The target is a bacterial ester cyclase, or possibly one domain of it.

Target sequence: MLEKNFNEIPDLHFEVQLLVSNNIYLASRLRFDCTPQKDFLGLHINGKRVSFTENVFYQFNEGKIEQVWSVIDKLAIENQL

Starting nanobody (VHH), numbered sequentially along the chain: EVQLVESGGGLVQPGGSLRLSCTASGMISNIIGMGWYRQAPGNQRELAATIYVNGSTNYADSVKGRFTISRDKNTVYLQMNSLKPEDTAVYYCHLFRLIRHPDPSLYWGQGTQVTVSS

Backbone model:
């Protein structure tokens, strides 16, 4: 599944609900409230405002992202359409 | 395009202080964090300090209590006090954005030299 770039959501607003980090890992929970103008996560949202969360872990090595583990609550988006 | 411009490096005696600054140019959205990595000759690049959009911070153990990171909009600062010779390195500004693909999520400045010697 191809992931959409959050940069392409014109009214992107997010809140960091949880952020824990050390020198290697960043773990976060983000809440988005936005209006994607294009297909997003394989869903045809077409300008509808949606609210959803993402839980994401990043692993860093020498300042580079080596791995990303992400779960976006896609079902919550579907239930708002 | 994101460009990071660092300043504030230089030569200082042990026990001295320096203040680094870094400004991200352009329209910058979706910032998760900004920070500083450093690299001494012959060593790997290592984290010095990061500040996240919610105000929380993370410091390398080797700099805790001596370095303070802060952020004002698109500018991040690193106040470095009680400097030691082992702090000698090139300091790289770092920006982390909420972008997965195809654009990079991580941006780097060109680096500013900090030299601590008597």
């Amino acid at each position: 599944m191809l992931e959409k770039n959050f940069n392409e959501i014109p009214d992107l607003h997010f809140e960091v609900q949880l952020l824990v980090s050390n020198n290697i890992y960043l773990a976060s929970r983000l809440r988005f409230d936005c209006t994607p103008q294009k297909d997003f996560l394989g869903l045809h949202i077409n300008g509808k405002r949606v609210s959803f969360t993402e839980n994401v872990f990043y692993q860093f090595n020498e300042g580079k992202i080596e791995q990303v583990w992400s779960v976006i609550d896609k079902l919550a988006i579907e239930n708002q359409l | 395009e994101v460009q990071l411009v660092e300043s504030g490096g230089g030569l200082v005696q042990p026990g001295g202080s320096l203040r680094l600054s870094c400004t991200a140019s352009g329209m910058i959205s979706n910032i998760i964090g900004m920070g500083w990595y450093r690299q001494a000759p012959g060593n790997q690049r290592e984290l010095a300090a990061t500040i996240y959009v919610n105000g929380s911070t993370n410091y390398a153990d080797s700099v805790k209590g001596r370095f303070t990171i802060s952020r004002d909009k698109n500018t991040v600062y690193l106040q470095m006090n009680s400097l030691k010779p082992e702090d000698t390195a090139v300091y790289y500004c770092h920006l982390f954005r909420l972008i997965r693909h195809p654009d990079p999520s991580l941006y780097w400045g060109q680096g500013t030299q900090v030299t601590v010697s008597s």

The structures and effects described here are predictions from a structural model, plausible but untested by experiment.

## Design 1: H101Y

Provided H101Y is present, the binder's predicted hold on the target stays about the same. H101, in CDR3, has no lasting contact. As the binder repositions, tyrosine reaches target F40 and I72 and hydrogen-bonds to E54, but these contacts bring no net benefit. The starting sequence remains the baseline.

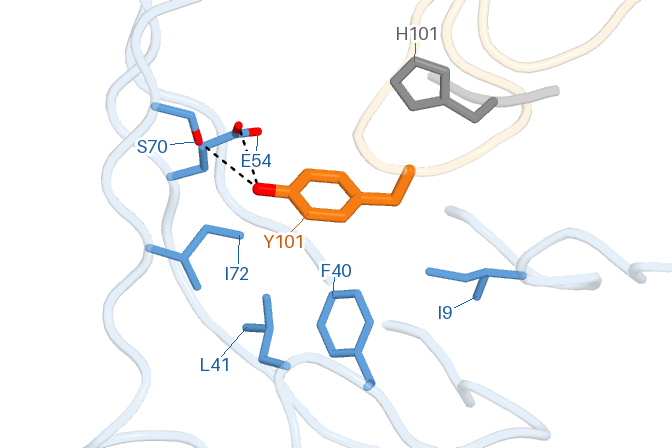
H101Y near target F40, E54 and I72, with the old binder overlaid on the new pose, the old side chain gray, the new one orange and target residues blue. Throughout, dashed lines are the polar contacts of just the one model drawn; the text follows the consensus of the predictions, so the two can differ.

## Design 2: P102M

For P102M, the predicted outcome is a gain of affinity. The CDR3 proline makes no persistent contact, whereas methionine settles among target I9, F32, F40, F52 and I72. Its long, flexible, nonpolar side chain probably suits this hydrophobic pocket. The binding pose also moves, bringing binder H101 against target E8, and P104 against Y58 and I65. This design becomes the baseline.

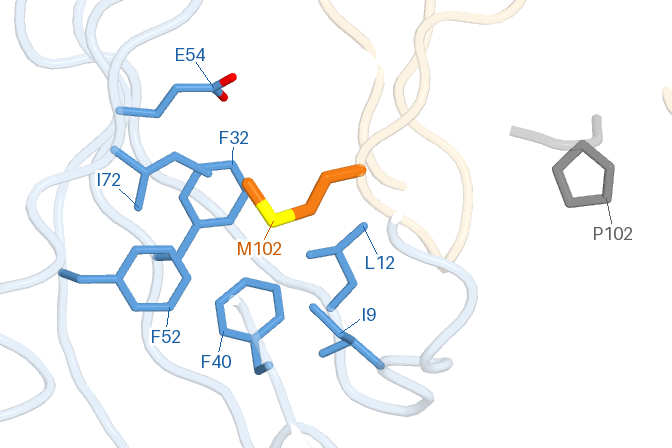
P102M among target I9, F32, F40, F52 and I72, with the old binder overlaid on the new pose.

## Design 3: H101N

In the model, H101N seems favorable to binding. Histidine now lies against target N5, N7 and E8, while the smaller asparagine only grazes E8. Binder V53 also loses touch with target V16, so the contacts do not explain the gain. H101N joins P102M in the baseline.

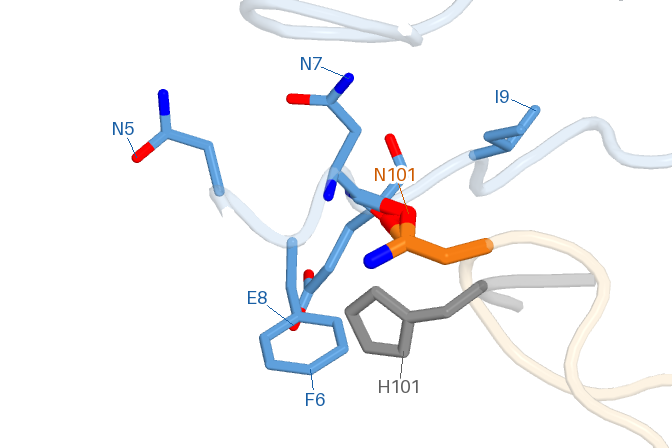
H101N beside target N5, N7 and E8.

## Design 4: F96Y

When F96Y is introduced, the modelled complex is far weaker. F96, in CDR3, rests on target L26, Y58, F60 and I65, and tyrosine retains only F60. Its added hydroxyl is probably hard to accommodate on this largely nonpolar patch. F96 stays.

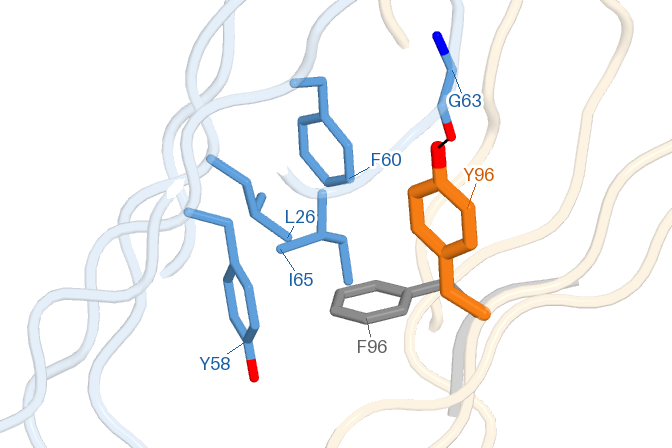
F96Y near target L26, Y58, F60 and I65.

## Design 5: Y59L

With Y59L present, the binder's grip is expected to stay much the same. Both side chains at this CDR2 position merely brush target N23. Neighboring binder N58 loses its hydrogen bond to N23, at no evident cost. The baseline is unchanged.

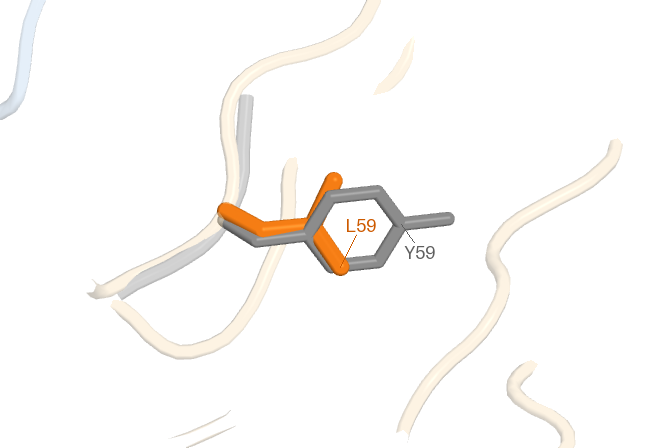
Y59L, with no target residue close enough to be drawn.

## Design 6: N54R and N101D

For N54R with N101D, the prediction is a loss of affinity. In CDR2, N54 skims target V16 and L19, whereas arginine leans on V16 and hydrogen-bonds to the Q17 backbone. Aspartate at 101 gives up the faint contact with target E8, possibly through charge repulsion, though this design alone cannot separate the changes. Neither is kept.

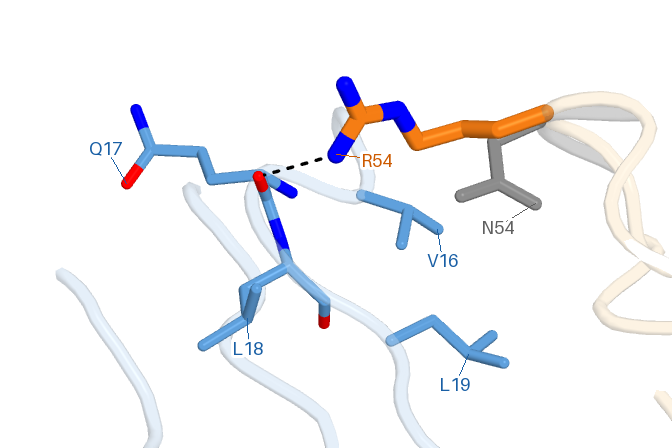
N54R beside target V16, Q17 and L19.

## Design 7: L106F

L106F appears unfavorable to binding in the model. The CDR3 leucine touches target F60, K64 and I65, and phenylalanine trades K64 for G63. The rigid ring may fit less well here, even though binder R100 gains a salt bridge to target E8. L106 stays.

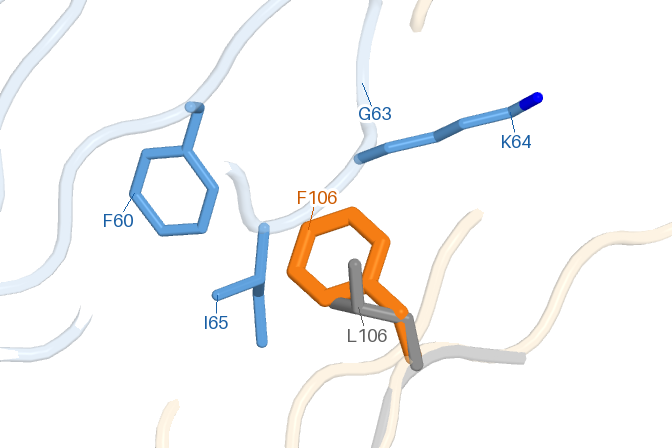
L106F near target F60, G63, K64 and I65.

## Design 8: Y52R

When Y52R is introduced, the computed complex is about as stable as before. The CDR2 tyrosine covers target L19, S21 and L26. Arginine retains both leucines, probably through its aliphatic stem. Nearby, binder N58 exchanges its hydrogen bonds to target N22 and N23 for one to the S21 backbone. The baseline stands.

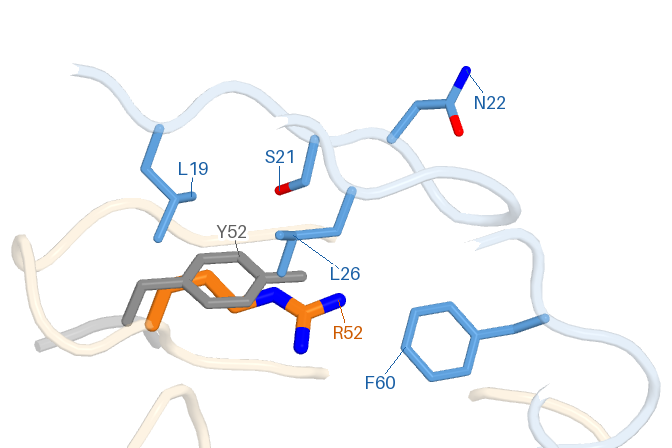
Y52R over target L19, S21 and L26.

## Design 9: N58Q and M102I

Provided N58Q and M102I are both present, the binder's hold is predicted to loosen. In CDR2, glutamine keeps the hydrogen bond to target N23 and replaces the one to the N22 backbone with one to S21. Isoleucine at 102 retains target F32, F40 and I72 but loses I9, L12, F52 and E54. The shorter, branched side chain may underfill the pocket, although N58Q could share the blame. Both changes are dropped.

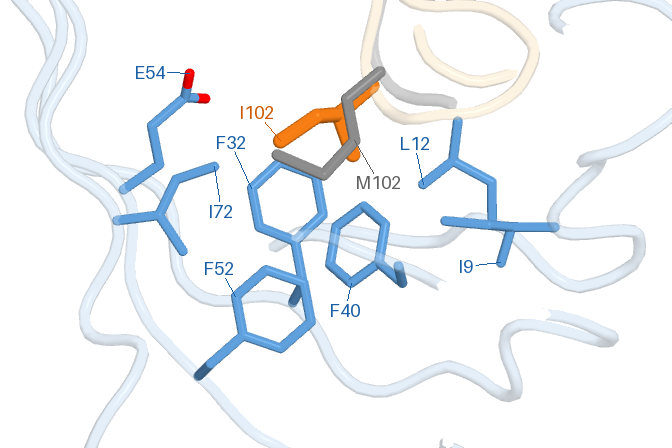
M102I among target I9, L12, F32, F40, F52 and I72.

## Design 10: N101T and L106Y

For N101T with L106Y, the predicted outcome is little change in affinity. Threonine sits more closely against target E8, while tyrosine keeps K64 and I65 but leaves F60. Elsewhere, binder H94 gains a hydrogen bond to the target G63 backbone, and M102 loses I72. These effects may cancel, and the baseline stays.

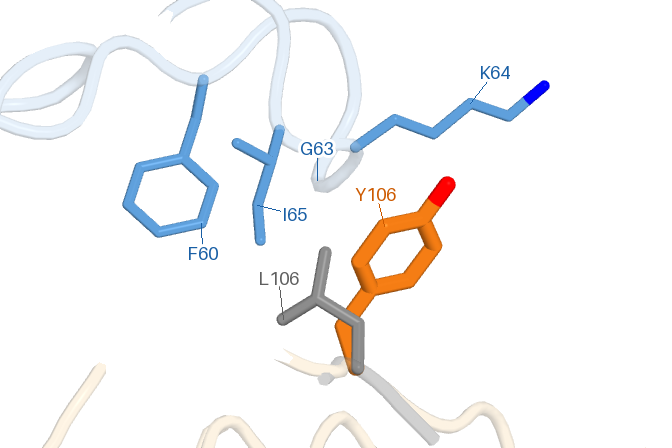
L106Y near target F60, K64 and I65.

## Design 11: N30F and M102K

Together, N30F and M102K seem highly unfavorable to modelled binding. In CDR1, phenylalanine preserves contact with target L12 and F14 but cannot make asparagine's hydrogen bond to the L12 backbone. Lysine at 102 loses all of methionine's pocket contacts, probably because burying a charge there is costly. Either change could contribute, and neither is kept.

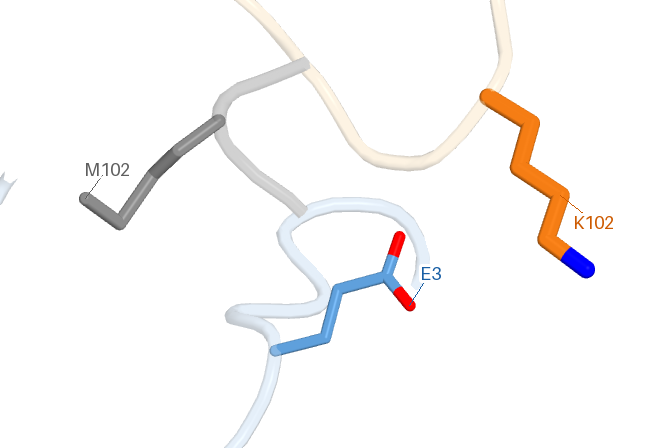
M102K near target E3, with the old binder overlaid on the new pose.

## Design 12: N54R

When N54R is introduced alone, the predicted complex is essentially no different. Arginine replaces asparagine's glancing contacts by lying against target V16 and hydrogen-bonding to the V16 and Q17 backbones. Such bonds may simply substitute for bonds to water. The result suggests that the loss in design 6 comes from N101D, alone or in combination. The baseline keeps N54.

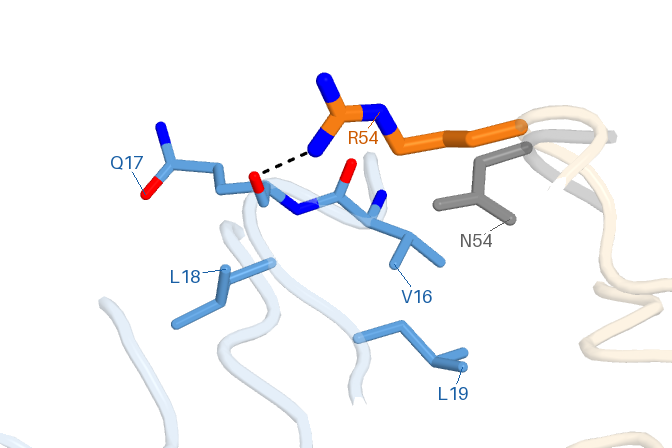
N54R beside target V16 and Q17.

## Design 13: N54F

With N54F present, the binder's hold is expected to loosen sharply. Phenylalanine meets target V16, as arginine does, but its ring offers no hydrogen bonds. Binder N30 also loses its bond to the target L12 backbone, so the ring may disturb how the neighboring loop sits. N54 again stays.

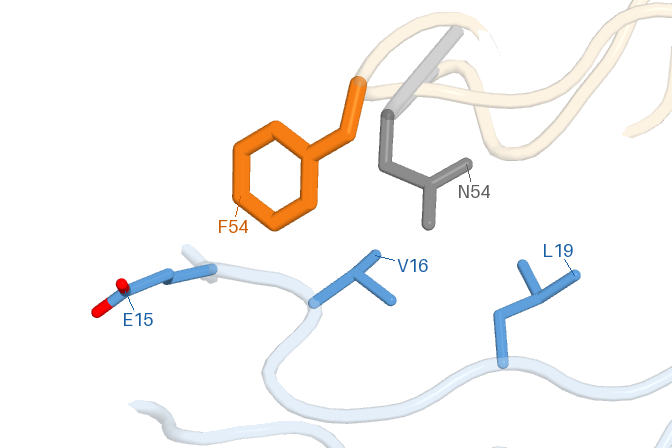
N54F near target E15, V16 and L19.

## Design 14: F96L and L106V

For F96L with L106V, the prediction is a gain of affinity. Both side chains shrink and touch less: L96 retains only target F60, and V106 only I65. Meanwhile, binder H94 hydrogen-bonds to the target G63 backbone and framework Y37 meets E62. The smaller residues may let this face seat better, but those contacts also appear in design 10 without a gain, so they are not a full explanation. Both changes enter the baseline, with the credit undivided.

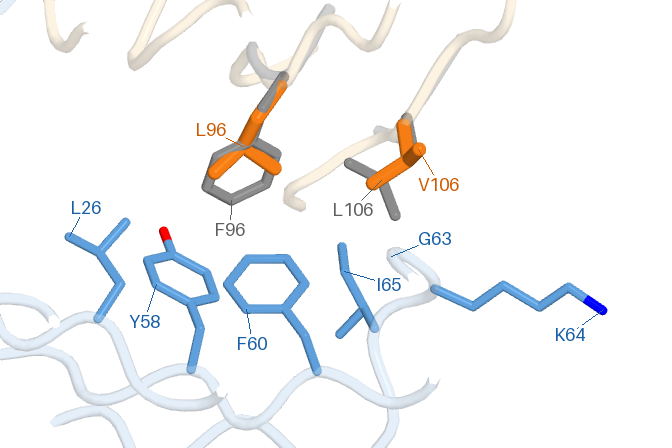
F96L and L106V near target L26, Y58, F60 and I65.

## Design 15: N30M

The model suggests that N30M is unfavorable to binding. Methionine keeps target L12 and F14 and adds F32, but forfeits the hydrogen bond to the L12 backbone. Binder R100 loses its backbone bond to target I9, and M102 loses I9 and L12. Asparagine probably helps hold this region in place, and it is retained.

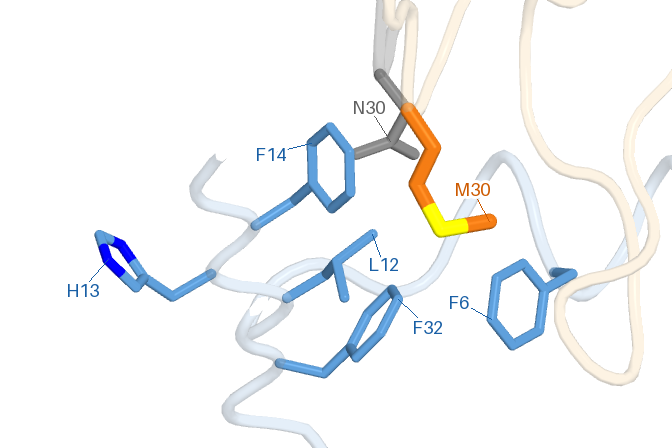
N30M near target L12, F14 and F32.

## Design 16: P104I

When P104I is introduced, the computed complex is much weaker. Both residues touch target Y58 and I65, so their direct contacts do not explain the drop. Proline's ring may hold CDR3 in a useful shape. Farther away, binder N30 and N54 lose packing against target L12 and V16, respectively. P104 stays.

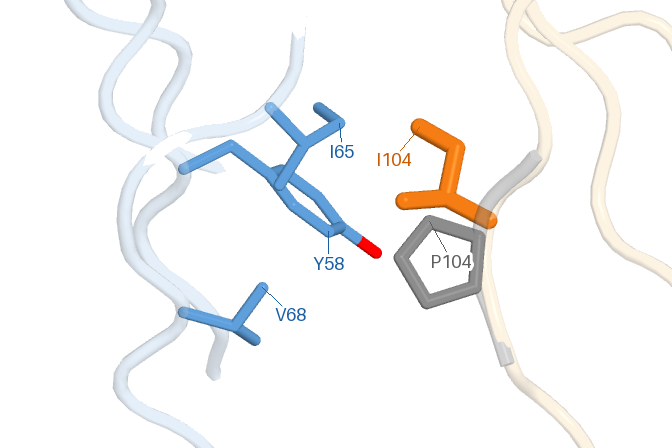
P104I beside target Y58, I65 and V68.

## Design 17: L98Q

Provided L98Q is present, the predicted hold on the target weakens greatly. The CDR3 leucine nestles against target F14 and F32. Glutamine gives up F32 and hydrogen-bonds to E54 and Y58, while binder D103 loses its salt bridge to target K4. The new bonds probably cannot repay the cost of burying a polar amide beside aromatic rings. L98 stays.

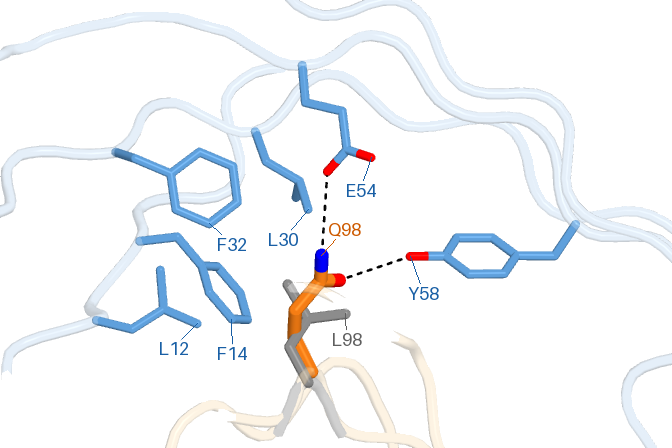
L98Q among target F14, F32, E54 and Y58.

## Design 18: M102G

For M102G, the predicted outcome is a loss of affinity. Glycine has no side chain to reach target I9, L12, F32, F40 and F52. Its backbone hydrogen-bonds to target K4, but binder D103 loses its salt bridge there. This lone change supports the inference that filling the pocket matters, and M102 stays.

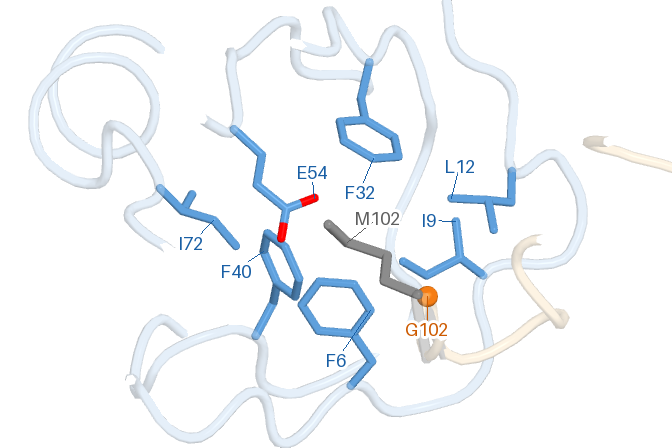
M102G near target I9, L12, F32 and F40.

## Design 19: I99S and N101F

In the model, I99S with N101F seems inconsequential for binding. At CDR3 position 99, either side chain only brushes target L12. Phenylalanine at 101 rests on target N7 and E8, where asparagine skims K4 and N7. Both positions appear peripheral, though opposing effects could cancel. The baseline is unchanged.

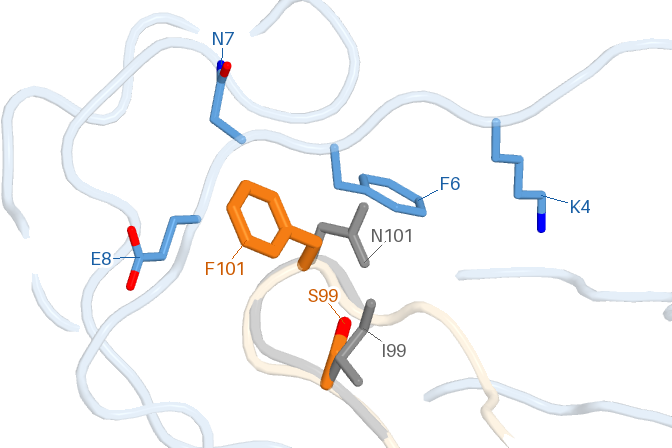
I99S and N101F, with target K4, F6, N7 and E8.

## What this target wants

The best design is design 14, which carries F96L, H101N, P102M and L106V. It is predicted to bind far better than the starting nanobody, with a confidently modelled interface.

Final sequence: EVQLVESGGGLVQPGGSLRLSCTASGMISNIIGMGWYRQAPGNQRELAATIYVNGSTNYADSVKGRFTISRDKNTVYLQMNSLKPEDTAVYYCHLLRLIRNMDPSVYWGQGTQVTVSS

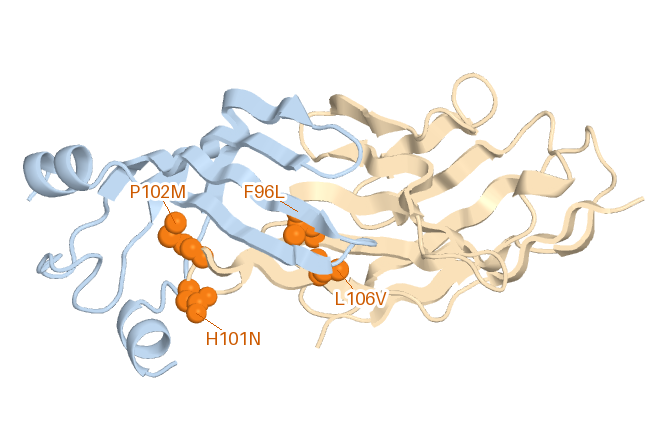
The final complex, with the target pale blue, the binder pale orange and the changed side chains as orange spheres.

The predictions favor a nonpolar core supplied by CDR3. Binder position 102 suits a long, flexible side chain such as methionine, reaching target I9, L12, F32, F40 and F52. Position 98 suits leucine against target F14 and F32, and 104 suits proline beside Y58 and I65. At 96 and 106, the modest aliphatic pair of leucine and valine is favored against target F60 and I65.

Around that core, the predictions favor asparagine at binder position 30, bonding to the target L12 backbone, and at the lightly engaged position 101. Binder Y52 covers target L19 and L26, though arginine serves about as well there and at 54, and leucine is tolerated at 59.

The predictions argue against emptying the pocket at 102, adding polar groups at 96 or 98, replacing P104 with isoleucine, and placing phenylalanine at 54 or 106. Less certainly, they disfavor a charge at 102 or an acid at 101. Extra contacts alone are a poor guide, since predicted affinity seems to depend more on matching each side chain's size and polarity to its site.